How does a small helical protein grip a surface that is largely greasy but dotted with polar and charged groups? Hydrocarbon side chains gain from being hidden from water, while polar groups need partners if they are buried. That is the problem posed here by bacterial large ribosomal subunit protein uL10, whose site is mostly helical and rich in leucine.

Target sequence: MNRTEKRQLVEELHREFEGSLHAVLVDFRGLSVPAVTEFRRKVRAAGSRYRVVKNSLALRAAKGTPLEKLSPSFDGVTGIAYTGEDPVALAKVLMDFARENPALSVKAGVVAGSQVLDAEGVKALSATPALPELRARLLGLLQAPATQLVRLLATPGNQLARVLRAQQDKLEGK

Starting binder sequence: SDEERYRRRLRRAARRLRKHRIKLRIMLALFREEAKGADGEEREELERLIAAIEEGIAEANDLLDQADEVLA

Predicted starting complex, target first:
């Protein structure tokens, strides 16, 4: 690929990345050719795009876009799945495929142009109800005071506070 | 020992809260983006949900800071 072709590819990728609020990087080393073909098909069926390019070109294209936040993860074999639409559907496809194909691993992701996720975060995203359903459920809680909603969202924090209090009681000799 | 048991329980609770915080951050990012395209009453409803999530994240951060000090 000559210098002009590389520049054109970088410009094309940049435009696509600018339009994409959500992306996930994967390591696909060790997938068979049929598995890679199936993977691409499933990612496209979820409404996302998938690209494999040299990391140096991807890093140039990602500057000024949400994918720039994933720059440290452009190391080694990297596939780029990205979309401006449904990040939950993308995460579900990736987690489902990785479960059946251990050679695929999730490296990192970005959601809504700002929230960076590691592999565990992408797994959490995959377990999130679809955004319209999630919004409808949360909006249904508007009859409850905002304080009650905050307390519901902080349930794991209540468990932690109980542990800290128990230790404080022990240190005081009780 | 009792101290070792306490520290294990504290680490486990902190790990669970960190996972919950990630979920809250995902929700926050998604609702903030949704609010950009919303108008009037719908936007106001989303902003109320956003504020509630922000308070939950702040509480999680405070508790995790306390846990980190104890585990240090």
């Amino acid at each position: 690929m000559n210098r002009t072709e590389k520049r054109q590819l970088v410009e094309e990728l940049h435009r696509e990345f600018e339009g994409s609020l959500h992306a996930v990087l994967v390591d696909f080393r060790g997938l068979s050719v049929p598995a890679v073909t199936e993977f691409r098909r499933k990612v496209r069926a979820a409404g996302s795009r998938y690209r494999v390019v040299k990391n140096s070109l991807a890093l140039r294209a990602a500057k000024g876009t949400p994918l720039e936040k994933l720059s440290p993860s452009f190391d080694g074999v990297t596939g780029i799945a990205y979309t401006g639409e449904d990040p939950v559907a993308l995460a579900k496809v990736l987690m489902d495929f990785a479960r059946e194909n251990p050679a695929l691993s999730v490296k990192a992701g970005v959601v809504a142009g700002s929230q960076v996720l590691d592999a565990e975060g992408v797994k959490a995203l995959s377990a999130t109800p679809a955004l319209p359903e999630l919004r409808a459920r949360l909006l249904g809680l508007l009859q409850a005071p905002a304080t009650q909603l905050v307390r519901l969202l902080a349930t794991p924090g209540n468990q932690l506070a109980r542990v800290l209090r128990a230790q404080q009681d022990k240190l005081e000799g009780k | 020992s009792d101290e070792e048991r306490y520290r294990r329980r504290l680490r486990r609770a902190a790990r669970r809260l960190r996972k919950h915080r990630i979920k809250l951050r995902i929700m926050l990012a998604l609702f903030r983006e949704e609010a950009k395209g919303a108008d009037g009453e719908e936007r106001e409803e989303l902003e109320r949900l956003i504020a509630a999530i922000e308070e939950g994240i702040a509480e999680a951060n405070d508790l995790l800071d306390q846990a980190d000090e104890v585990l240090a």

All structures and binding outcomes here come from calculation, with nothing measured in an experiment. Each mutant is compared with the template, the best design so far. The binder has two helices and 72 residues, so higher numbers belong to the target, as does Leu21.

## Mutant 1: Ala29Ile

Q: Ala29, in the binder's first helix, grazes the target's Val111, Ala112, Ser114 and Gln115. What does Ala29Ile do?

A: Predicted affinity falls, and the template stays. Ile29 packs against Val111 and Gln115, but the binder shifts, losing contacts that include Arg25 with Gln115 and Ile26 with Ala124. The branched side chain may make room for itself at its neighbours' expense.

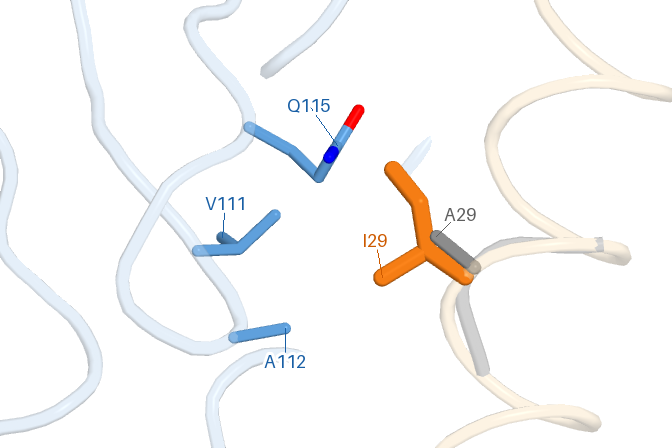
Ala29Ile beside target Val111, Ala112 and Gln115, with the old side chain gray, the new one orange and target residues blue. Here and below, any dashes link polar atoms that lie close in one sampled model; a bond that most other predictions lack is treated as absent in the text.

## Mutant 2: Arg16His

Q: Arg16, in the first helix, hydrogen-bonds to the target's Gln159. How does Arg16His fare?

A: Predicted affinity holds about level, so the template is kept. The binder repositions, and His16 only brushes Pro145 and Gln148. Either the hydrogen bond is worth little or new contacts, such as Ile22 with Glu120, make up for it.

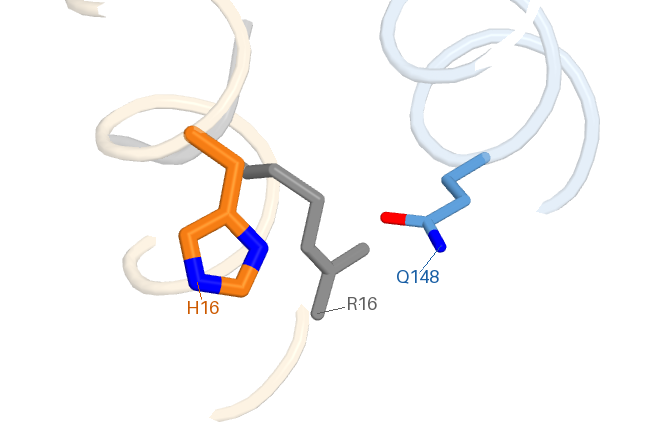
Arg16His with target Gln148.

## Mutant 3: Asp2Asn

Q: Asp2, at the binder's N-terminal tip, lightly touches the target's Lys170. What follows when Asp2Asn removes its charge?

A: There is no real change in predicted affinity, or any change of template. Asn2 finds no lasting partner. A fleeting attraction in water probably contributes little.

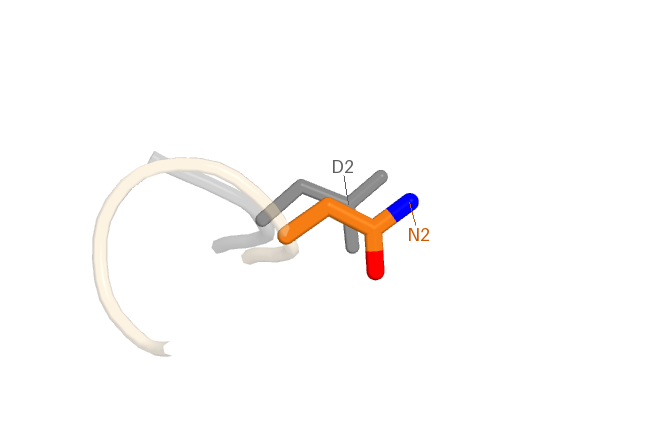
Asp2Asn, with no target residue near enough to draw.

## Mutant 4: Leu64Ile

Q: Leu64, late in the second helix, skims the target's Leu160. Does the change of shape in Leu64Ile matter?

A: Predicted affinity stays much the same, and the substitution is set aside. Ile64 has no consistent contact with the target, suggesting that this position is peripheral.

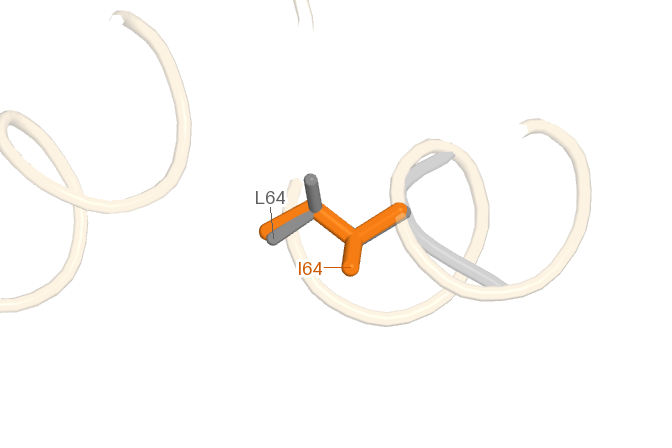
Leu64Ile, with no target residue within drawing range.

## Mutant 5: Glu33Phe

Q: Glu33, in the first helix, rests against the target's Leu21. What happens with the aromatic ring of Glu33Phe?

A: Predicted affinity falls, leaving the template in place. Phe33 also rests on Leu21, so the contacts do not explain the loss. A hydrophobic neighbour alone is no guarantee that a hydrophobic substitution will help.

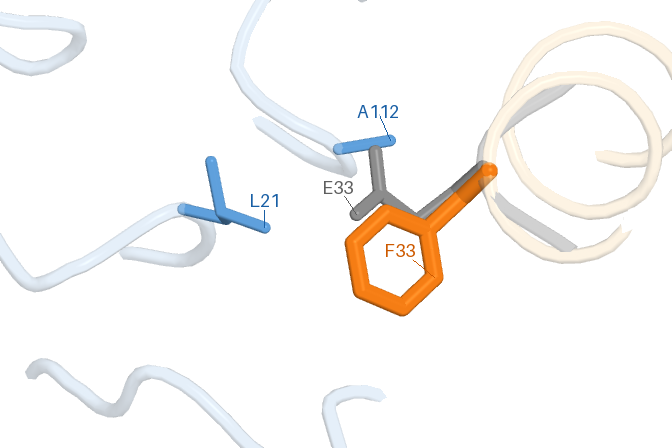
Glu33Phe with target Leu21 and Ala112.

## Mutant 6: Ile53Tyr

Q: Ile53, midway along the second helix, just reaches the target's Leu153. What comes of Ile53Tyr?

A: The mutant is rejected because predicted affinity falls. Tyr53 packs on Leu153, but Met27 loses Leu138, and Phe31 and Leu46 lose Arg135. The ring may act as a wedge, easing the binder away from the target helix that carries those residues.

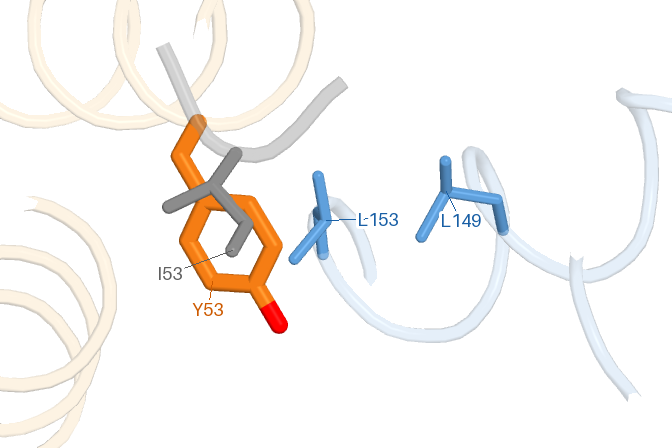
Ile53Tyr with target Leu149 and Leu153.

## Mutant 7: Leu24Val

Q: Leu24, in the first helix, also makes glancing contact with Leu153. How does the shorter side chain of Leu24Val perform?

A: Predicted affinity falls sharply, and the template stands. Val24 packs on Leu153, while Met27 again parts from Leu138 and Leu46 from Arg135. These changes hardly account for so large a loss. Valine's shorter reach and weaker preference for helices may disturb the binder's own packing.

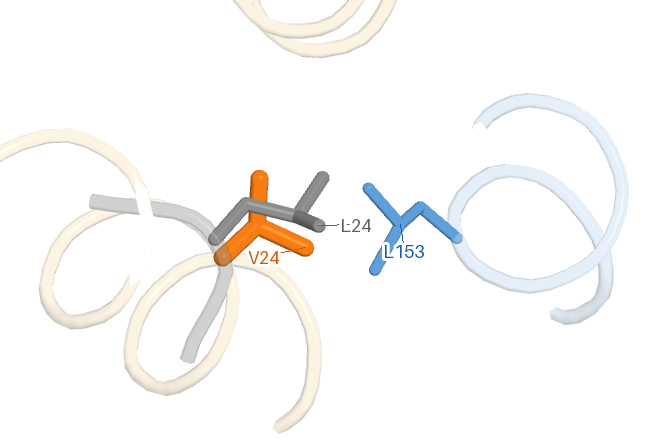
Leu24Val with target Leu153.

## Mutant 8: Tyr6Ser

Q: Tyr6, early in the first helix, lies against the target's Val163 and Gln167. What is the effect of Tyr6Ser?

A: Predicted affinity is essentially unchanged, and Tyr6 stays. Ser6 gives up the packing but hydrogen-bonds to Gln167, perhaps an even trade.

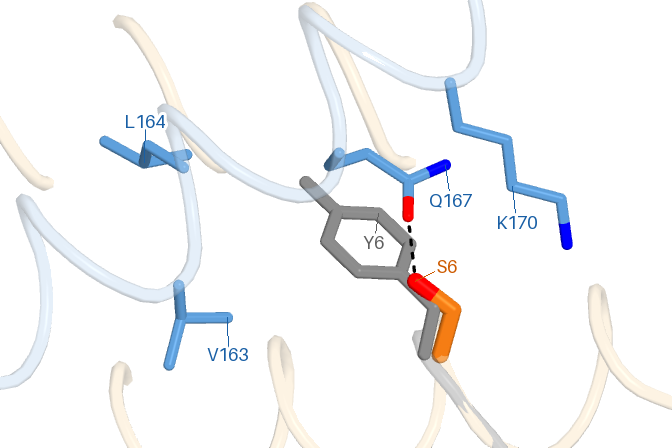
Tyr6Ser with target Val163, Leu164, Gln167 and Lys170.

## Mutant 9: Leu49Gln

Q: Leu49, in the second helix, packs against the target's Leu138 and Leu139. What does the polar substitution Leu49Gln bring?

A: Predicted affinity rises, and this mutant becomes the template. Gln49 still packs on Leu138, and now both leans on Arg135 and hydrogen-bonds to it. Glutamine seems to suit this border, offering methylene groups to the leucine and an amide oxygen to the arginine. That apparently outweighs the loss of Met27's packing on Leu138 and Leu30's on Val111.

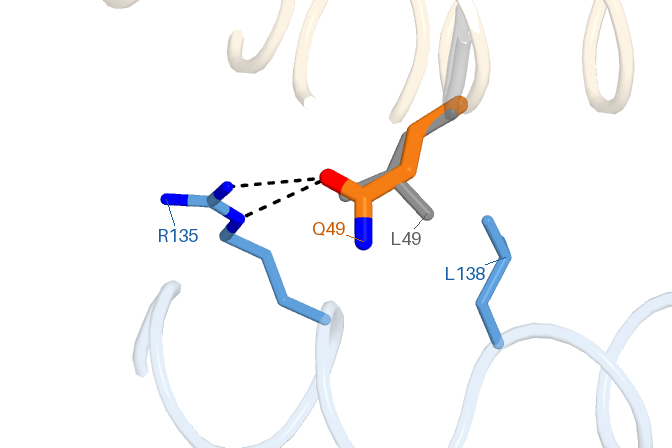
Leu49Gln with target Arg135 and Leu138.

## Mutant 10: Ile26Arg

Q: Ile26, in the first helix, sits against the target's Leu117, Ala124 and Leu125. How does Ile26Arg turn out?

A: A steep fall in predicted affinity rules it out. The model cannot place the binder reliably, so no new contacts can be described. Most likely, this nonpolar patch cannot compensate a charged group for leaving water.

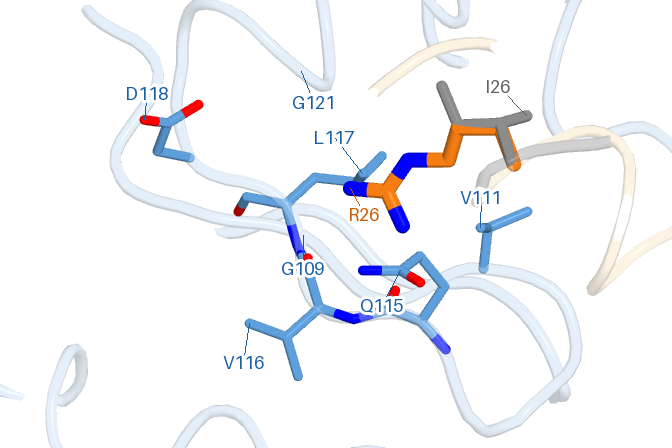
Ile26Arg laid onto the template's pose, near target residues including Val111, Gln115, Leu117 and Asp118.

## Mutant 11: Glu45Leu

Q: In the current template, Glu45 of the second helix forms a salt bridge with the target's Arg135. Where does Glu45Leu lead?

A: Predicted affinity falls a long way, so Glu45 is retained. Leu45 packs on Leu139 and Leu142, and Glu34 picks up a salt bridge with Arg135. These gains seemingly do not replace the original charge pair, which may help position the second helix.

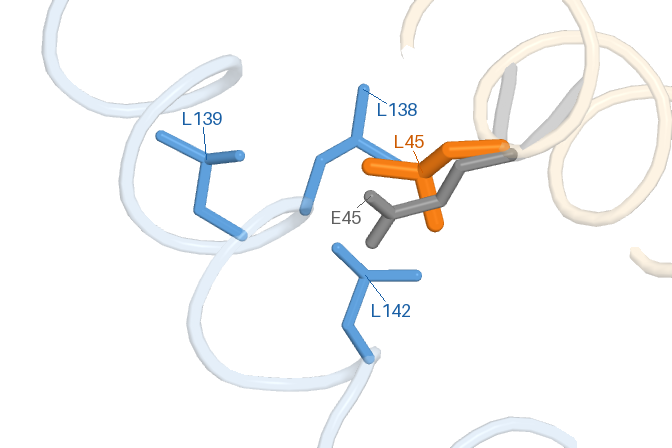
Glu45Leu with target Leu138, Leu139 and Leu142.

## Mutant 12: Gly56Arg

Q: Gly56, in the second helix, has no persistent contact with the target. What does Gly56Arg change?

A: Predicted affinity rises, making Leu49Gln/Gly56Arg the template. Arg56 packs on Leu142, and the binder settles into a different position. Tyr6 now meets Thr155, Leu10 meets Leu149, and His20 hydrogen-bonds to the backbone of Gln143. Arginine's long hydrocarbon stem can cover a leucine, and replacing glycine should steady the helix, but the gain may equally come from the rearrangement.

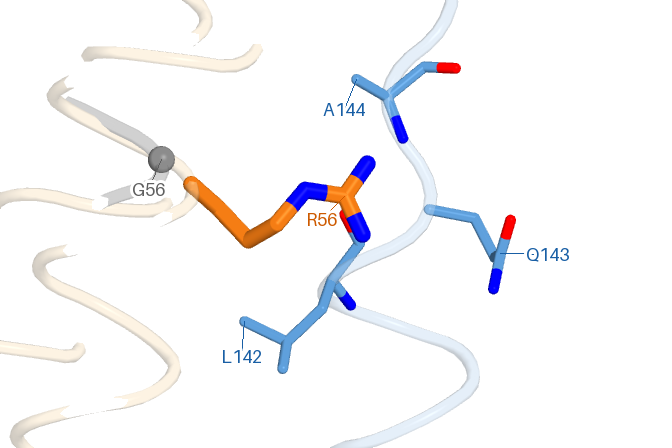
Gly56Arg with target Leu142, Gln143 and Ala144.

## Mutant 13: Leu30Ala

Q: Leu30, in the first helix, now lightly touches the target's Pro87, Val111, Ala112, Thr128, Leu131 and Leu134. What results from trimming it with Leu30Ala?

A: The fall in predicted affinity is large, and Leu30 stays. Ala30 packs on Leu131 as the binder moves. Leu24 loses Leu142, and His20 switches its hydrogen bond from the backbone of Gln143 to that of Leu141. Leucine probably fills a space that sets how the binder sits, even though each of its contacts is faint.

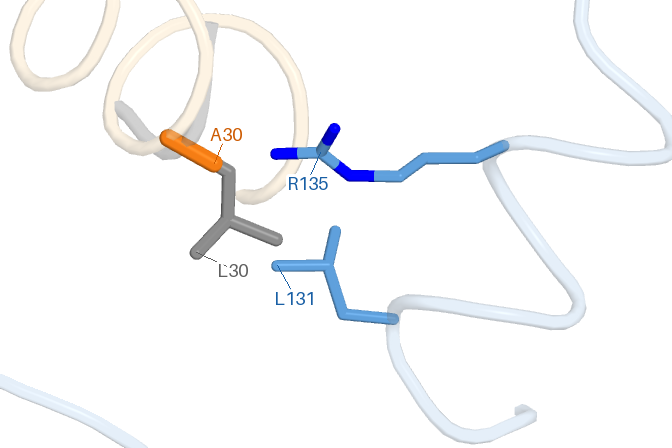
Leu30Ala with target Leu131 and Arg135.

## Mutant 14: Gln49Ile

Q: Gln49 hydrogen-bonds to the target's Arg135 and packs on Leu138. How does Gln49Ile compare?

A: Predicted affinity falls, so glutamine is kept. Ile49 still packs on Leu138 but cannot hydrogen-bond to Arg135. His20 also loses its bond to Gln143, although Glu45 gains a salt bridge with Arg135. Since glutamine outperforms both leucine and isoleucine here, its amide is the likely advantage.

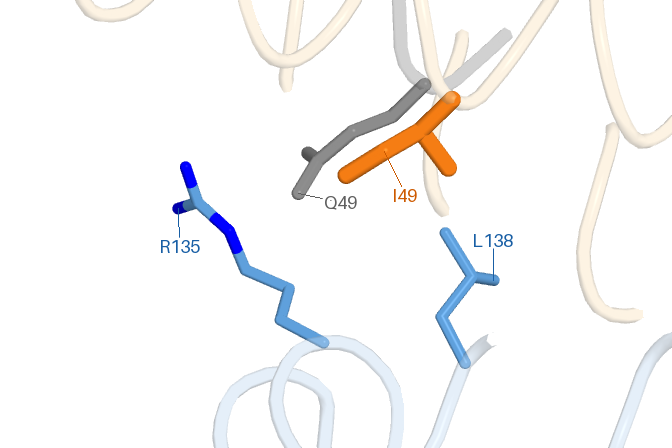
Gln49Ile with target Arg135 and Leu138.

## Mutant 15: Arg9Ser

Q: Arg9, in the first helix, lies against the target's Leu152. What happens with Arg9Ser?

A: Predicted affinity barely moves, and the template remains. Ser9 still touches Leu152, though Tyr6 slips off Thr155. The long charged side chain appears dispensable.

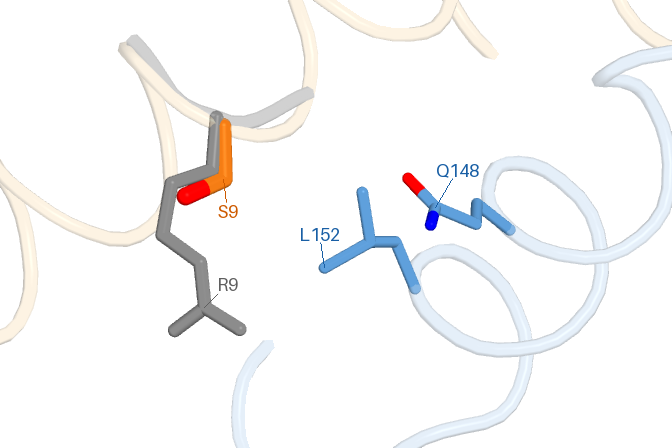
Arg9Ser with target Gln148 and Leu152.

## What this target wants

The best design is Leu49Gln/Gly56Arg. Its predicted affinity is far above that of the starting binder, and its interface is modelled with confidence.

Final binder sequence: SDEERYRRRLRRAARRLRKHRIKLRIMLALFREEAKGADGEEREELERQIAAIEERIAEANDLLDQADEVLA

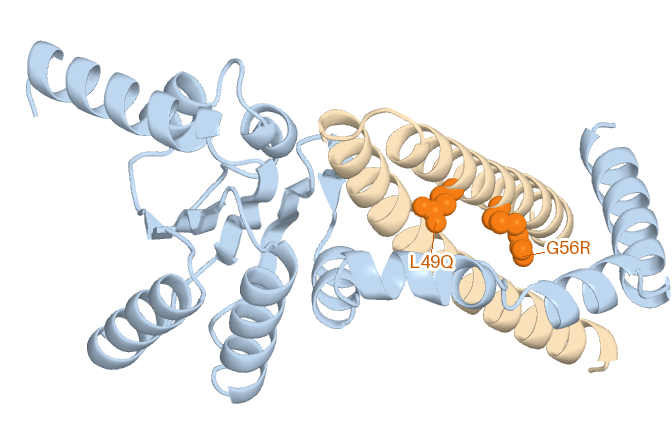
The final complex, with the target pale blue, the binder pale orange and the substituted side chains as orange spheres.

The predictions favor a well-fitted hydrophobic centre. Binder Ile26 belongs against target Leu117, Ala124 and Leu125, and leucine is preferred to the smaller residues tried at positions 24 and 30. Leu10, Met27 and Phe31, never substituted, cover further target leucines in the final model.

Around target Arg135, the predictions favor polar partners: an amide at binder position 49 and an acid at 45, although Glu42 supplies the salt bridge in the final pose. At position 56, arginine lying against Leu142 is preferred to glycine. Positions 2, 6, 9, 16 and 64 tolerate the substitutions tried.

The changes to avoid, by these predictions, are a charge at 26, extra bulk at 29, aromatic rings at 33 and 53, shorter side chains at 24 and 30, and purely hydrocarbon side chains at 45 and 49.